# Designing an antibody around a glutamate on a Nif11 domain

On one helix of a Nif11 domain-containing protein from Prochlorococcus sits a glutamate with a lot of company. In the starting model, an antibody Fv surrounds it with a lysine, two tyrosines and a glutamate of its own. The rest of the site includes an acidic loop and a helix bearing two lysines.

The target sequence: MLHQADFLREVENSLSYKPYKESLLATCDENGVLTIEDANKMLADHGHDFEEVLEDPYDSDPIKLRERNAHELLAWLGY

The starting Fv: VH: QVQLVESGAEVKKPGSSVKVSCKASGGSLSRRIISWVRQAPGRGLEWMGRFDFSSGGTNYAQNFPGRVTITADKSTSTVYMELRSLTSDDTAVYYCARSKGFFLLVVWGQGTMVTVSS VL: AIRMTQSPSTLSASVGDRVTITCRASQTIDYDVAWYQQKPGKAPKLLIYDDDYLESGVPSRFSGSGSGTEFTLTISSLQPDDFATYYCQQVDDGGGITFGQGTRLEIK

Modelled complex:
């Protein structure tokens, strides 16, 4: 099952998701990279893991995803 | 590398309908989102709607009320956009585009010219 | 729905110039802005998303900034390959996409 299907429904019903996105981007380092712990928690909170991300990048840059780039992981989740 | 291939150019009369197809090659559309965007000659981009292969859901732009239907055939990796009640204002190039995430349009078809004239 | 207005509509500039293109929303935007480049006869190409994050493969002379109702795309030193039309994009509350009307950047 594609993980973004539930997110699209939530976006359609939400008033705004930008505060979550801004909060997440505030936790990355100066290169936009999340720690392993923060990236795993982000994915787990959405019902996903890194194995899924690397298996199907959803047109995100797979090198940037593997490096835990926050912008690319957010795009992968649908933000 | 995925490519999106659209159906050929069309000439239509006012009041008729057009159905443009968009077929993925070099990859599947499973779990992907496909948008349709049009561009009248010399004009800007206008988003028309999207189809989500994971949910089967659609979203449509408000400026085409009741005129646009987007459907898909998963077995052939093809998405269709039908625009009804054509007028000369609908003369445009029609693009399909695959999203990165939900909203970022990163893989585009070659465009289909639809000309509406009497 | 939120209207996006780009300025200028046409910009004439020389190679090496710094250029700035502005996109202004009719209301405060809570969603991030993206920028696309389109050359004649070609489909658009994503340059920047999340206001200021460069898509992979996009030269570092491109940058984005802005918040609220005003967003900019800047090219720090214009190259011949940069003469094109540029569009901003936003997403409304219902998940709909709106593009600005475009800015055509042409050689002076």
């Amino acid at each position: 099952m594609l993980h973004q299907a539930d997110f699209l429904r939530e976006v359609e019903n939400s008033l705004s998701y930008k505060p979550y996105k801004e909060s997440l981007l505030a936790t990355c380092d100066e290169n936009g990279v999340l720690t392993i712990e923060d990236a795993n928690k982000m994915l787990a909170d959405h019902g996903h893991d890194f194995e899924e991300v690397l298996e199907d990048p959803y047109d995100s840059d797979p090198i940037k995803l593997r490096e835990r780039n926050a912008h690319e992981l957010l795009a992968w989740l649908g933000y | 590398q995925v490519q999106l291939v659209e159906s050929g150019a069309e000439v239509k009369k006012p009041g008729s309908s057009v159905k443009v197809s968009c077929k993925a090659s070099g990859g599947s559309l499973s779990r992907r989102i496909i948008s349709w965007v049009r561009q009248a000659p010399g004009r800007g981009l206008e988003w028309m709607g999207r189809f989500d292969f994971s949910s089967g859901g659609t979203n449509y732009a408000q400026n085409f009320p009741g005129r646009v239907t987007i459907t898909a055939d998963k077995s052939t990796s093809t998405v269709y956009m039908e625009l009804r009640s054509l007028t000369s204002d609908d003369t445009a190039v029609y693009y399909c585009a695959r999203s990165k995430g939900f909203f970022l349009l990163v893989v585009w078809g070659q465009g289909t010219m639809v000309t509406v004239s009497s | 729905a939120i209207r996006m207005t780009q300025s200028p509509s046409t910009l004439s500039a020389s190679v090496g110039d710094r250029v700035t293109i502005t996109c202004r929303a009719s209301q405060t935007i809570d969603y991030d802005v993206a920028w696309y480049q389109q050359k004649p006869g070609k489909a658009p190409k994503l340059l920047i998303y999340d206001d200021d994050y460069l898509e992979s493969g996009v030269p570092s002379r491109f940058s984005g900034s802005g918040s609220g109702t005003e967003f900019t795309l800047t090219i720090s030193s214009l190259q011949p390959d940069d003469f094109a039309t540029y569009y901003c994009q936003q997403v409304d509350d219902g998940g709909g996409i709106t593009f600005g009307q475009g800015t055509r950047l042409e050689i002076k």

Nothing here is measured: the structures and the effects on binding all come from computational prediction. HC and LC mark the antibody's heavy and light chains, each numbered sequentially rather than by an antibody scheme.

That glutamate is target E72, and its neighbours are HC K100 and LC Y49, Y53 and E55. Heavy-chain arginines meet target D56 and D59 in the loop, while light-chain aspartates meet target K18 and K21. Each trial alters the best design so far, called the template.

## Trial 1: HC R32M

Is HC R32M, in CDR-H1, worth making?

Result: Probably not; binding is predicted to fall. The arginine forms a salt bridge with target D56 and rests against Y58, while methionine finds no lasting partner. New hydrogen bonds from HC S28 and R31 apparently fail to cover the loss.

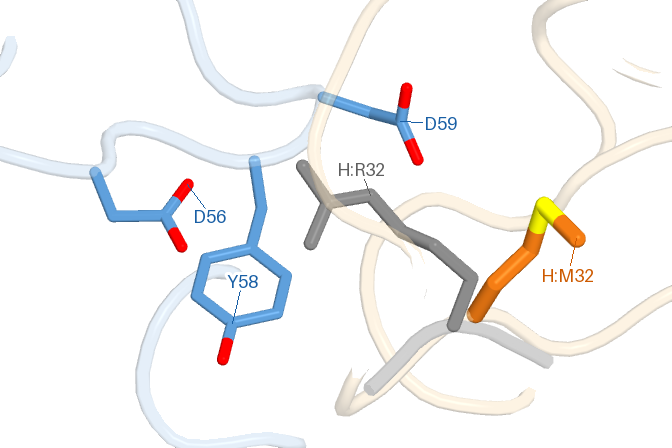
HC R32M near target D56, Y58 and D59, with the old side chain in gray, the new one in orange and target residues in blue. Each close-up shows one of several predicted models, with close polar atoms joined by dashes; the text counts only contacts that most of the models share.

## Trial 2: HC unchanged, LC Y49I

Would the framework change LC Y49I leave the antibody binding less well than the template?

Result: Yes, less well in the model. Isoleucine has no hydroxyl to replace the tyrosine's hydrogen bond with target E72, and the antibody shifts position. The tyrosine may help seat the light chain.

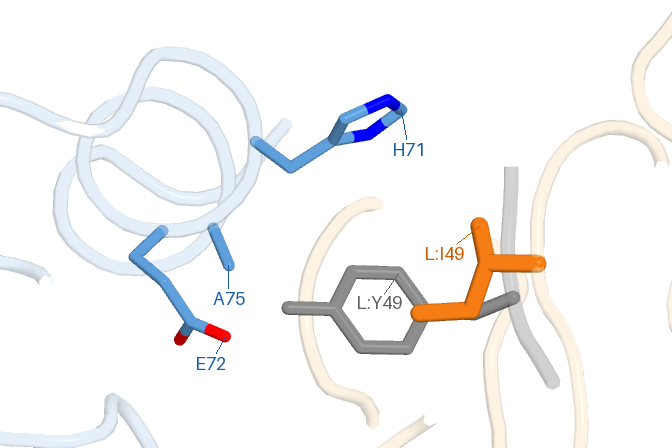
LC Y49I beside target H71, E72 and A75.

## Trial 3: LC D30G, D50E and Y53V

Would LC D30G, D50E and Y53V together leave binding unaffected?

Result: No, predicted binding drops sharply. In the template's CDR-L2, LC D50 pairs with target K21 and hydrogen-bonds to H71, and LC Y53 hydrogen-bonds to target N69 and E72. LC D30 only grazes the target. The variant cannot be placed reliably; a longer acid and a missing ring could each disrupt this network.

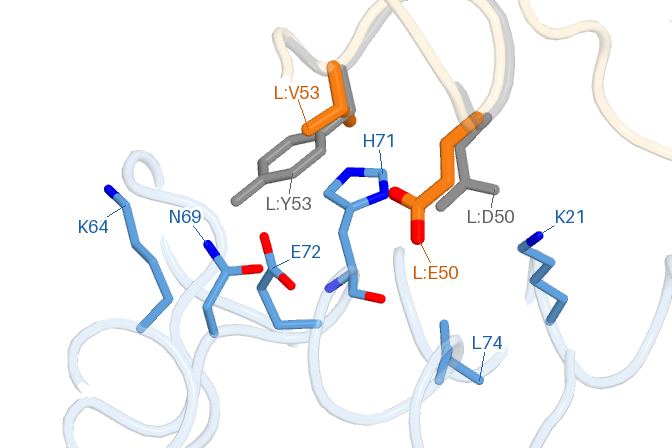
LC D50E and Y53V, laid onto the template's pose, near target K21, N69, H71 and E72.

## Trial 4: HC S30H, R50V and S54T

Is there anything to gain from HC S30H, R50V and S54T?

Result: Not for binding; little difference is expected. These CDR-H1 and CDR-H2 positions have at most glancing contact beforehand and no steady contact afterward. That may be why the changes are tolerated, even though the antibody moves.

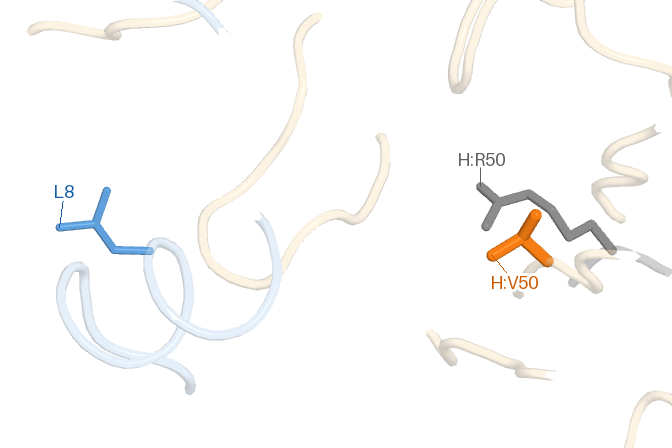
HC R50V near target L8.

## Trial 5: HC S99W, K100R and F102Y

Would a CDR-H3 carrying HC S99W, K100R and F102Y bind less well?

Result: No, it is predicted to bind about as well. The arginine loses the lysine's salt bridge to target E72 and bonds to the D59 backbone. The tryptophan adds packing against target F7 and L8, and the tyrosine lies against F7, V11, Y17 and Y79. Gains and losses may cancel.

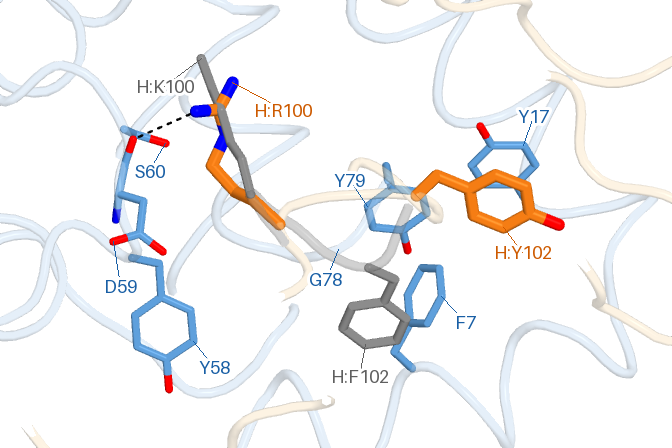
HC K100R and F102Y among target F7, Y17, D59, S60 and Y79.

## Trial 6: HC R32D, HC K100Y and LC S56R

Is binding indifferent to HC R32D, HC K100Y and LC S56R?

Result: No, a large loss is predicted. No dependable complex emerges, so the old contacts are the only guide. HC D32 would put an acid near target D56, HC Y100 cannot form a salt bridge to target E72, and LC R56 replaces a small hydrogen-bond partner of target D61. Any of these could contribute.

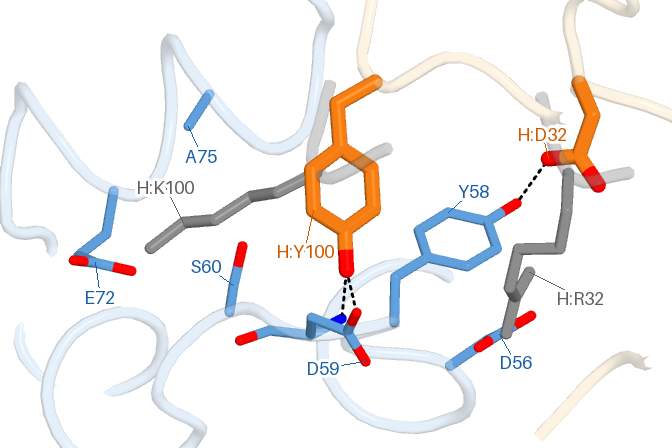
HC K100Y and R32D with target D56, Y58, D59 and E72.

## Trial 7: HC R31W, K100N and G101H

Are HC R31W, K100N and G101H worth adopting?

Result: Probably not; computed binding falls steeply. The changes remove positive partners for target D56 and E72, and put a bulky residue in place of a flexible CDR-H3 glycine. Lost charge pairing is a plausible cause, though the variant's placement is too uncertain to tell.

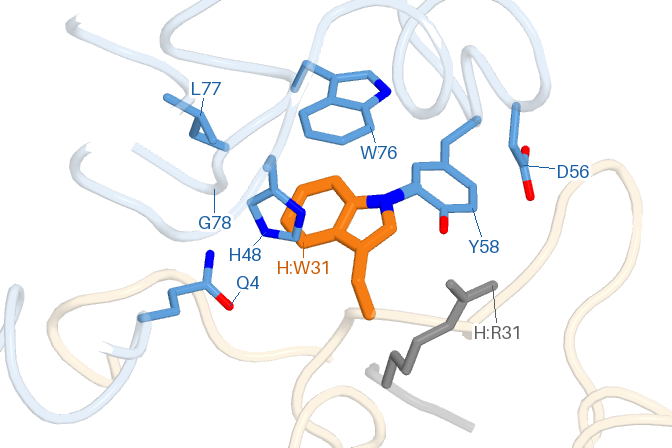
HC R31W near target H48, D56, Y58 and W76.

## Trial 8: HC F102H

Does HC F102H weaken binding relative to the template?

Result: No, predicted binding holds about level. This CDR-H3 phenylalanine touches target Q4, F7, L8 and G78. Histidine keeps the F7 and G78 contacts and adds a hydrogen bond to the G78 backbone, so a smaller, more polar ring seems to serve. The template keeps phenylalanine.

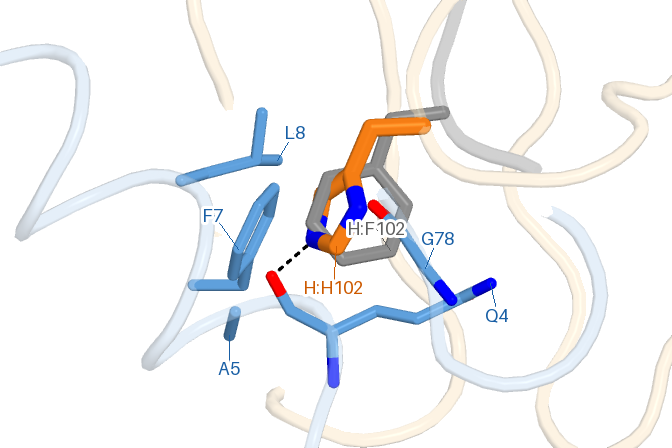
HC F102H against target Q4, F7, L8 and G78.

## Trial 9: LC Y53F

Is it true that LC Y53F would make no difference?

Result: No, binding is expected to drop. Removing the hydroxyl costs the hydrogen bonds to target N69 and E72. The ring still lies against target N69 and H71, and now K64, as the antibody shifts. Packing alone appears to be a poor substitute on this polar patch.

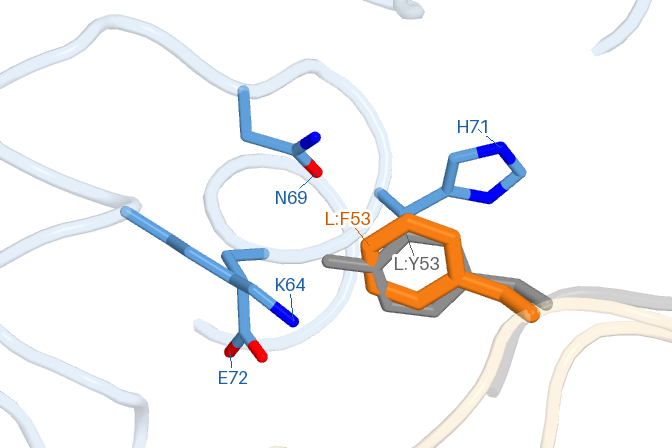
LC Y53F beside target K64, N69, H71 and E72.

## Trial 10: HC K100R

Is HC K100R worthwhile on its own?

Result: Probably not; the prediction is weaker binding. Arginine keeps the charge, but it hydrogen-bonds to target S60 and the D59 backbone instead of pairing with E72. Lysine's reach and compact tip seem to fit better, which suggests that the other changes in trial 5 offset a cost.

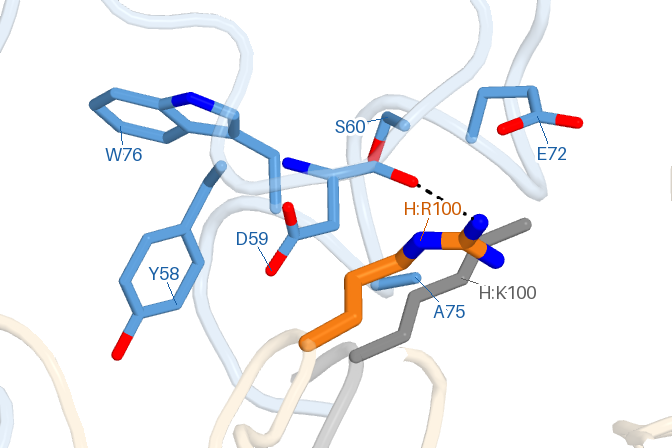
HC K100R among target D59, S60, E72 and A75.

## Trial 11: HC F103Y

Would the HC F103Y variant bind less well than the template?

Result: No, it is predicted to bind better, and it becomes the template. The CDR-H3 phenylalanine only brushes target V11, Y17 and G78, whereas tyrosine hydrogen-bonds to target K21. Elsewhere, HC R31 picks up target H3. The benefit could come from the new bond or from these wider adjustments.

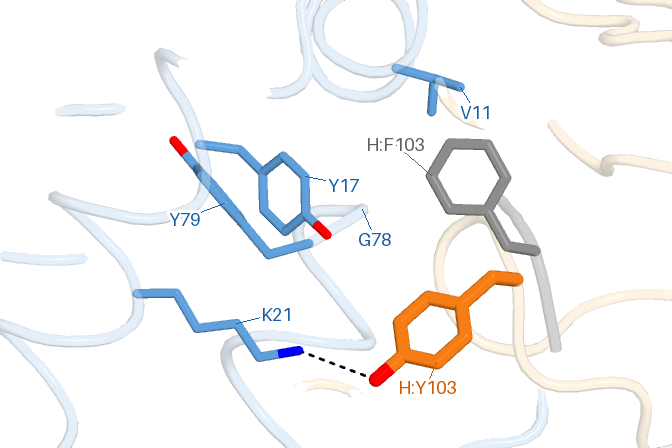
HC F103Y near target V11, Y17, K21 and G78.

## Trial 12: HC S54P, HC R98S and LC D50Y

Would HC S54P, HC R98S and LC D50Y leave binding as it is?

Result: No, modelled binding is far weaker. HC S98 offers target D59 a hydrogen bond in place of a salt bridge. LC Y50 lies against target H71, L74 and Y79 but gives up the pairing with K21, and HC P54 has no steady contact. The antibody shifts, and HC R32 loses its bridge to target D56. The combined loss of charge pairs is the likely problem.

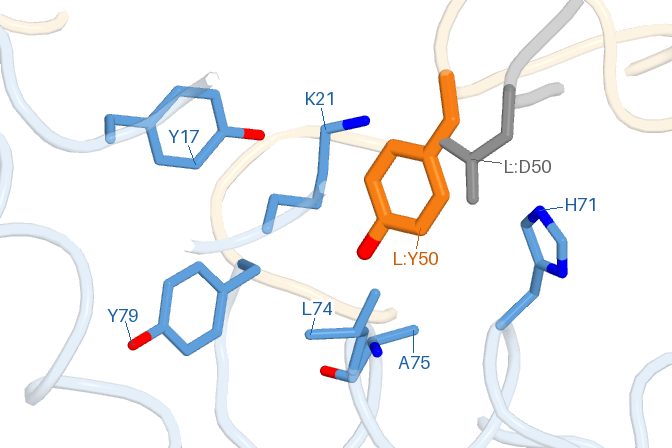
LC D50Y among target K21, H71, L74, A75 and Y79.

## Trial 13: HC Y103G

Does HC Y103G pay off?

Result: Not for binding, which is predicted to stay about the same. Glycine drops the hydrogen bond to target K21 at no clear cost, so that bond alone is unlikely to account for trial 11. The contacts leave this unexplained. Tyrosine stays in the template.

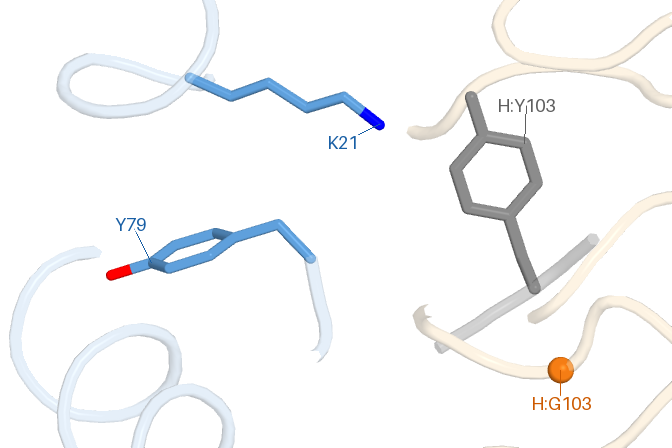
HC Y103G beside target K21 and Y79.

## Trial 14: HC R32Y and LC D32F

Would pairing HC R32Y with LC D32F reduce binding?

Result: No, predicted binding improves, and both changes enter the template. HC Y32 stays against target Y58 but forfeits salt bridges to D56 and D59. In CDR-L1, LC F32 trades salt bridges with target K18 and K21 for packing along K18, K21, E22 and L25. Lysine and glutamate have hydrocarbon stems that can support a ring, which may explain the gain, but neither change is tested alone.

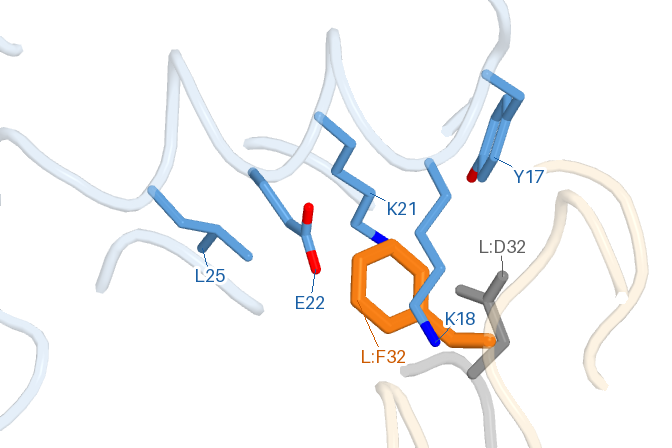
LC D32F against target K18, K21, E22 and L25.

## Trial 15: HC Y32R, HC L104E and LC D51T

Is it true that HC Y32R, HC L104E and LC D51T would leave binding unaffected?

Result: No, binding is predicted to rise, and all three carry forward. The antibody shifts, and the restored HC R32 now hydrogen-bonds to the backbone of target A75 and W76 while still touching Y58. HC E104, in CDR-H3, only skims target K21 and A75, and LC position 51 has no steady contact either way. The new seating may matter more than any single side chain.

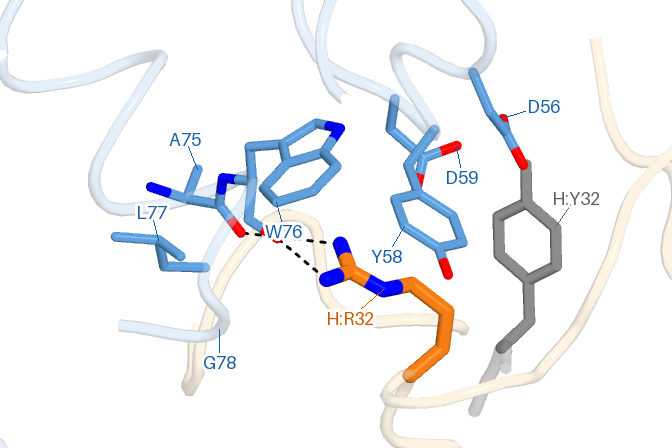
HC Y32R near target D56, Y58, A75 and W76.

## Trial 16: HC K100Q and LC Y49L

Would a variant with HC K100Q and LC Y49L bind less well?

Result: Yes, far less well by prediction. Glutamine stays against target D59 and A75 and hydrogen-bonds to S60, but has no charge to offer E72. LC position 49 is only loosely engaged before and after. The lost salt bridge is thus the likelier cause, although the two effects are not separated.

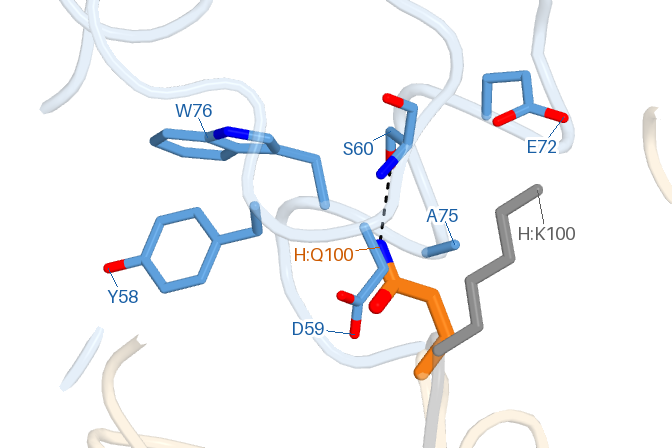
HC K100Q among target D59, S60, E72 and A75.

## Trial 17: HC K100R

Is HC K100R worth another try on the current template?

Result: Probably not; a large fall in binding is predicted. Arginine again bonds to the backbone of target D59 and misses E72, while the packing against D59, S60 and A75 survives. As a lone change, it suggests that the exact placement of the charge matters.

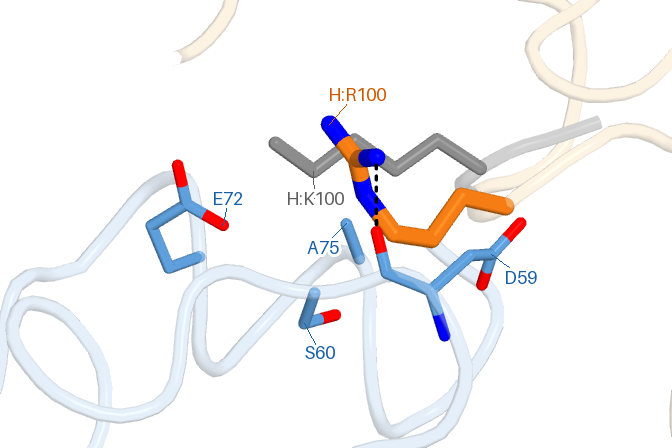
HC K100R with target D59, S60, E72 and A75.

## Trial 18: HC S30A, HC K100F and LC D92E

Can HC S30A, HC K100F and LC D92E go in without affecting binding?

Result: No, computed binding drops a long way. Phenylalanine preserves the lysine's packing but not its bridge to target E72. Backbone hydrogen bonds also vanish, between HC position 30 and target Y58 and between LC position 92, in CDR-L3, and target K18. The cost may be shared.

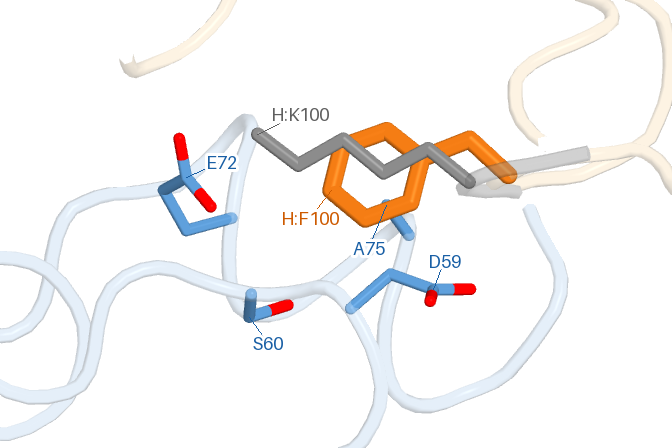
HC K100F beside target D59, S60, E72 and A75.

## The final design

The best design is the template from trial 15, predicted to bind far better than the start and with a confidently modelled interface. It carries HC F103Y, HC L104E, LC D32F and LC D51T, with HC position 32 back at arginine.

Its sequence: VH: QVQLVESGAEVKKPGSSVKVSCKASGGSLSRRIISWVRQAPGRGLEWMGRFDFSSGGTNYAQNFPGRVTITADKSTSTVYMELRSLTSDDTAVYYCARSKGFYELVVWGQGTMVTVSS VL: AIRMTQSPSTLSASVGDRVTITCRASQTIDYFVAWYQQKPGKAPKLLIYDTDYLESGVPSRFSGSGSGTEFTLTISSLQPDDFATYYCQQVDDGGGITFGQGTRLEIK

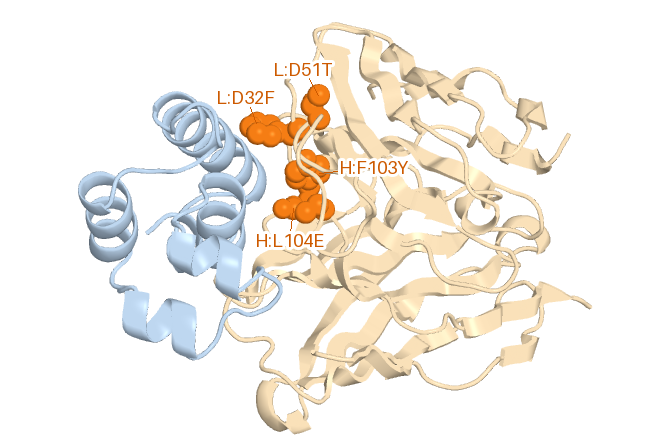
The final complex, with the target in pale blue, the antibody in pale orange and side chains that differ from the start as orange spheres.

## What this target wants

The predictions favor well-placed charges, most clearly a lysine at HC 100 facing target E72. They also support keeping HC R98 against target D59 and LC D50 against target K21 and H71, though that evidence comes from combined changes.

Around these, they favor a tyrosine at LC 53 to hydrogen-bond with target N69 and E72 and, at least in the starting arrangement, another at LC 49. HC 32 appears to need a side chain that lies against target Y58, with arginine also able to reach the backbone of A75 and W76. On the helix bearing target K18 and K21, the favored design sets an aromatic ring at LC 32, while LC D30 and D93 pair with target K18.

HC 102 and 103 show more tolerance. The changes to avoid, by these predictions, are replacing HC K100 (even with arginine), removing the hydroxyl of LC Y53, and stripping several positive partners at once from the target's acidic patch.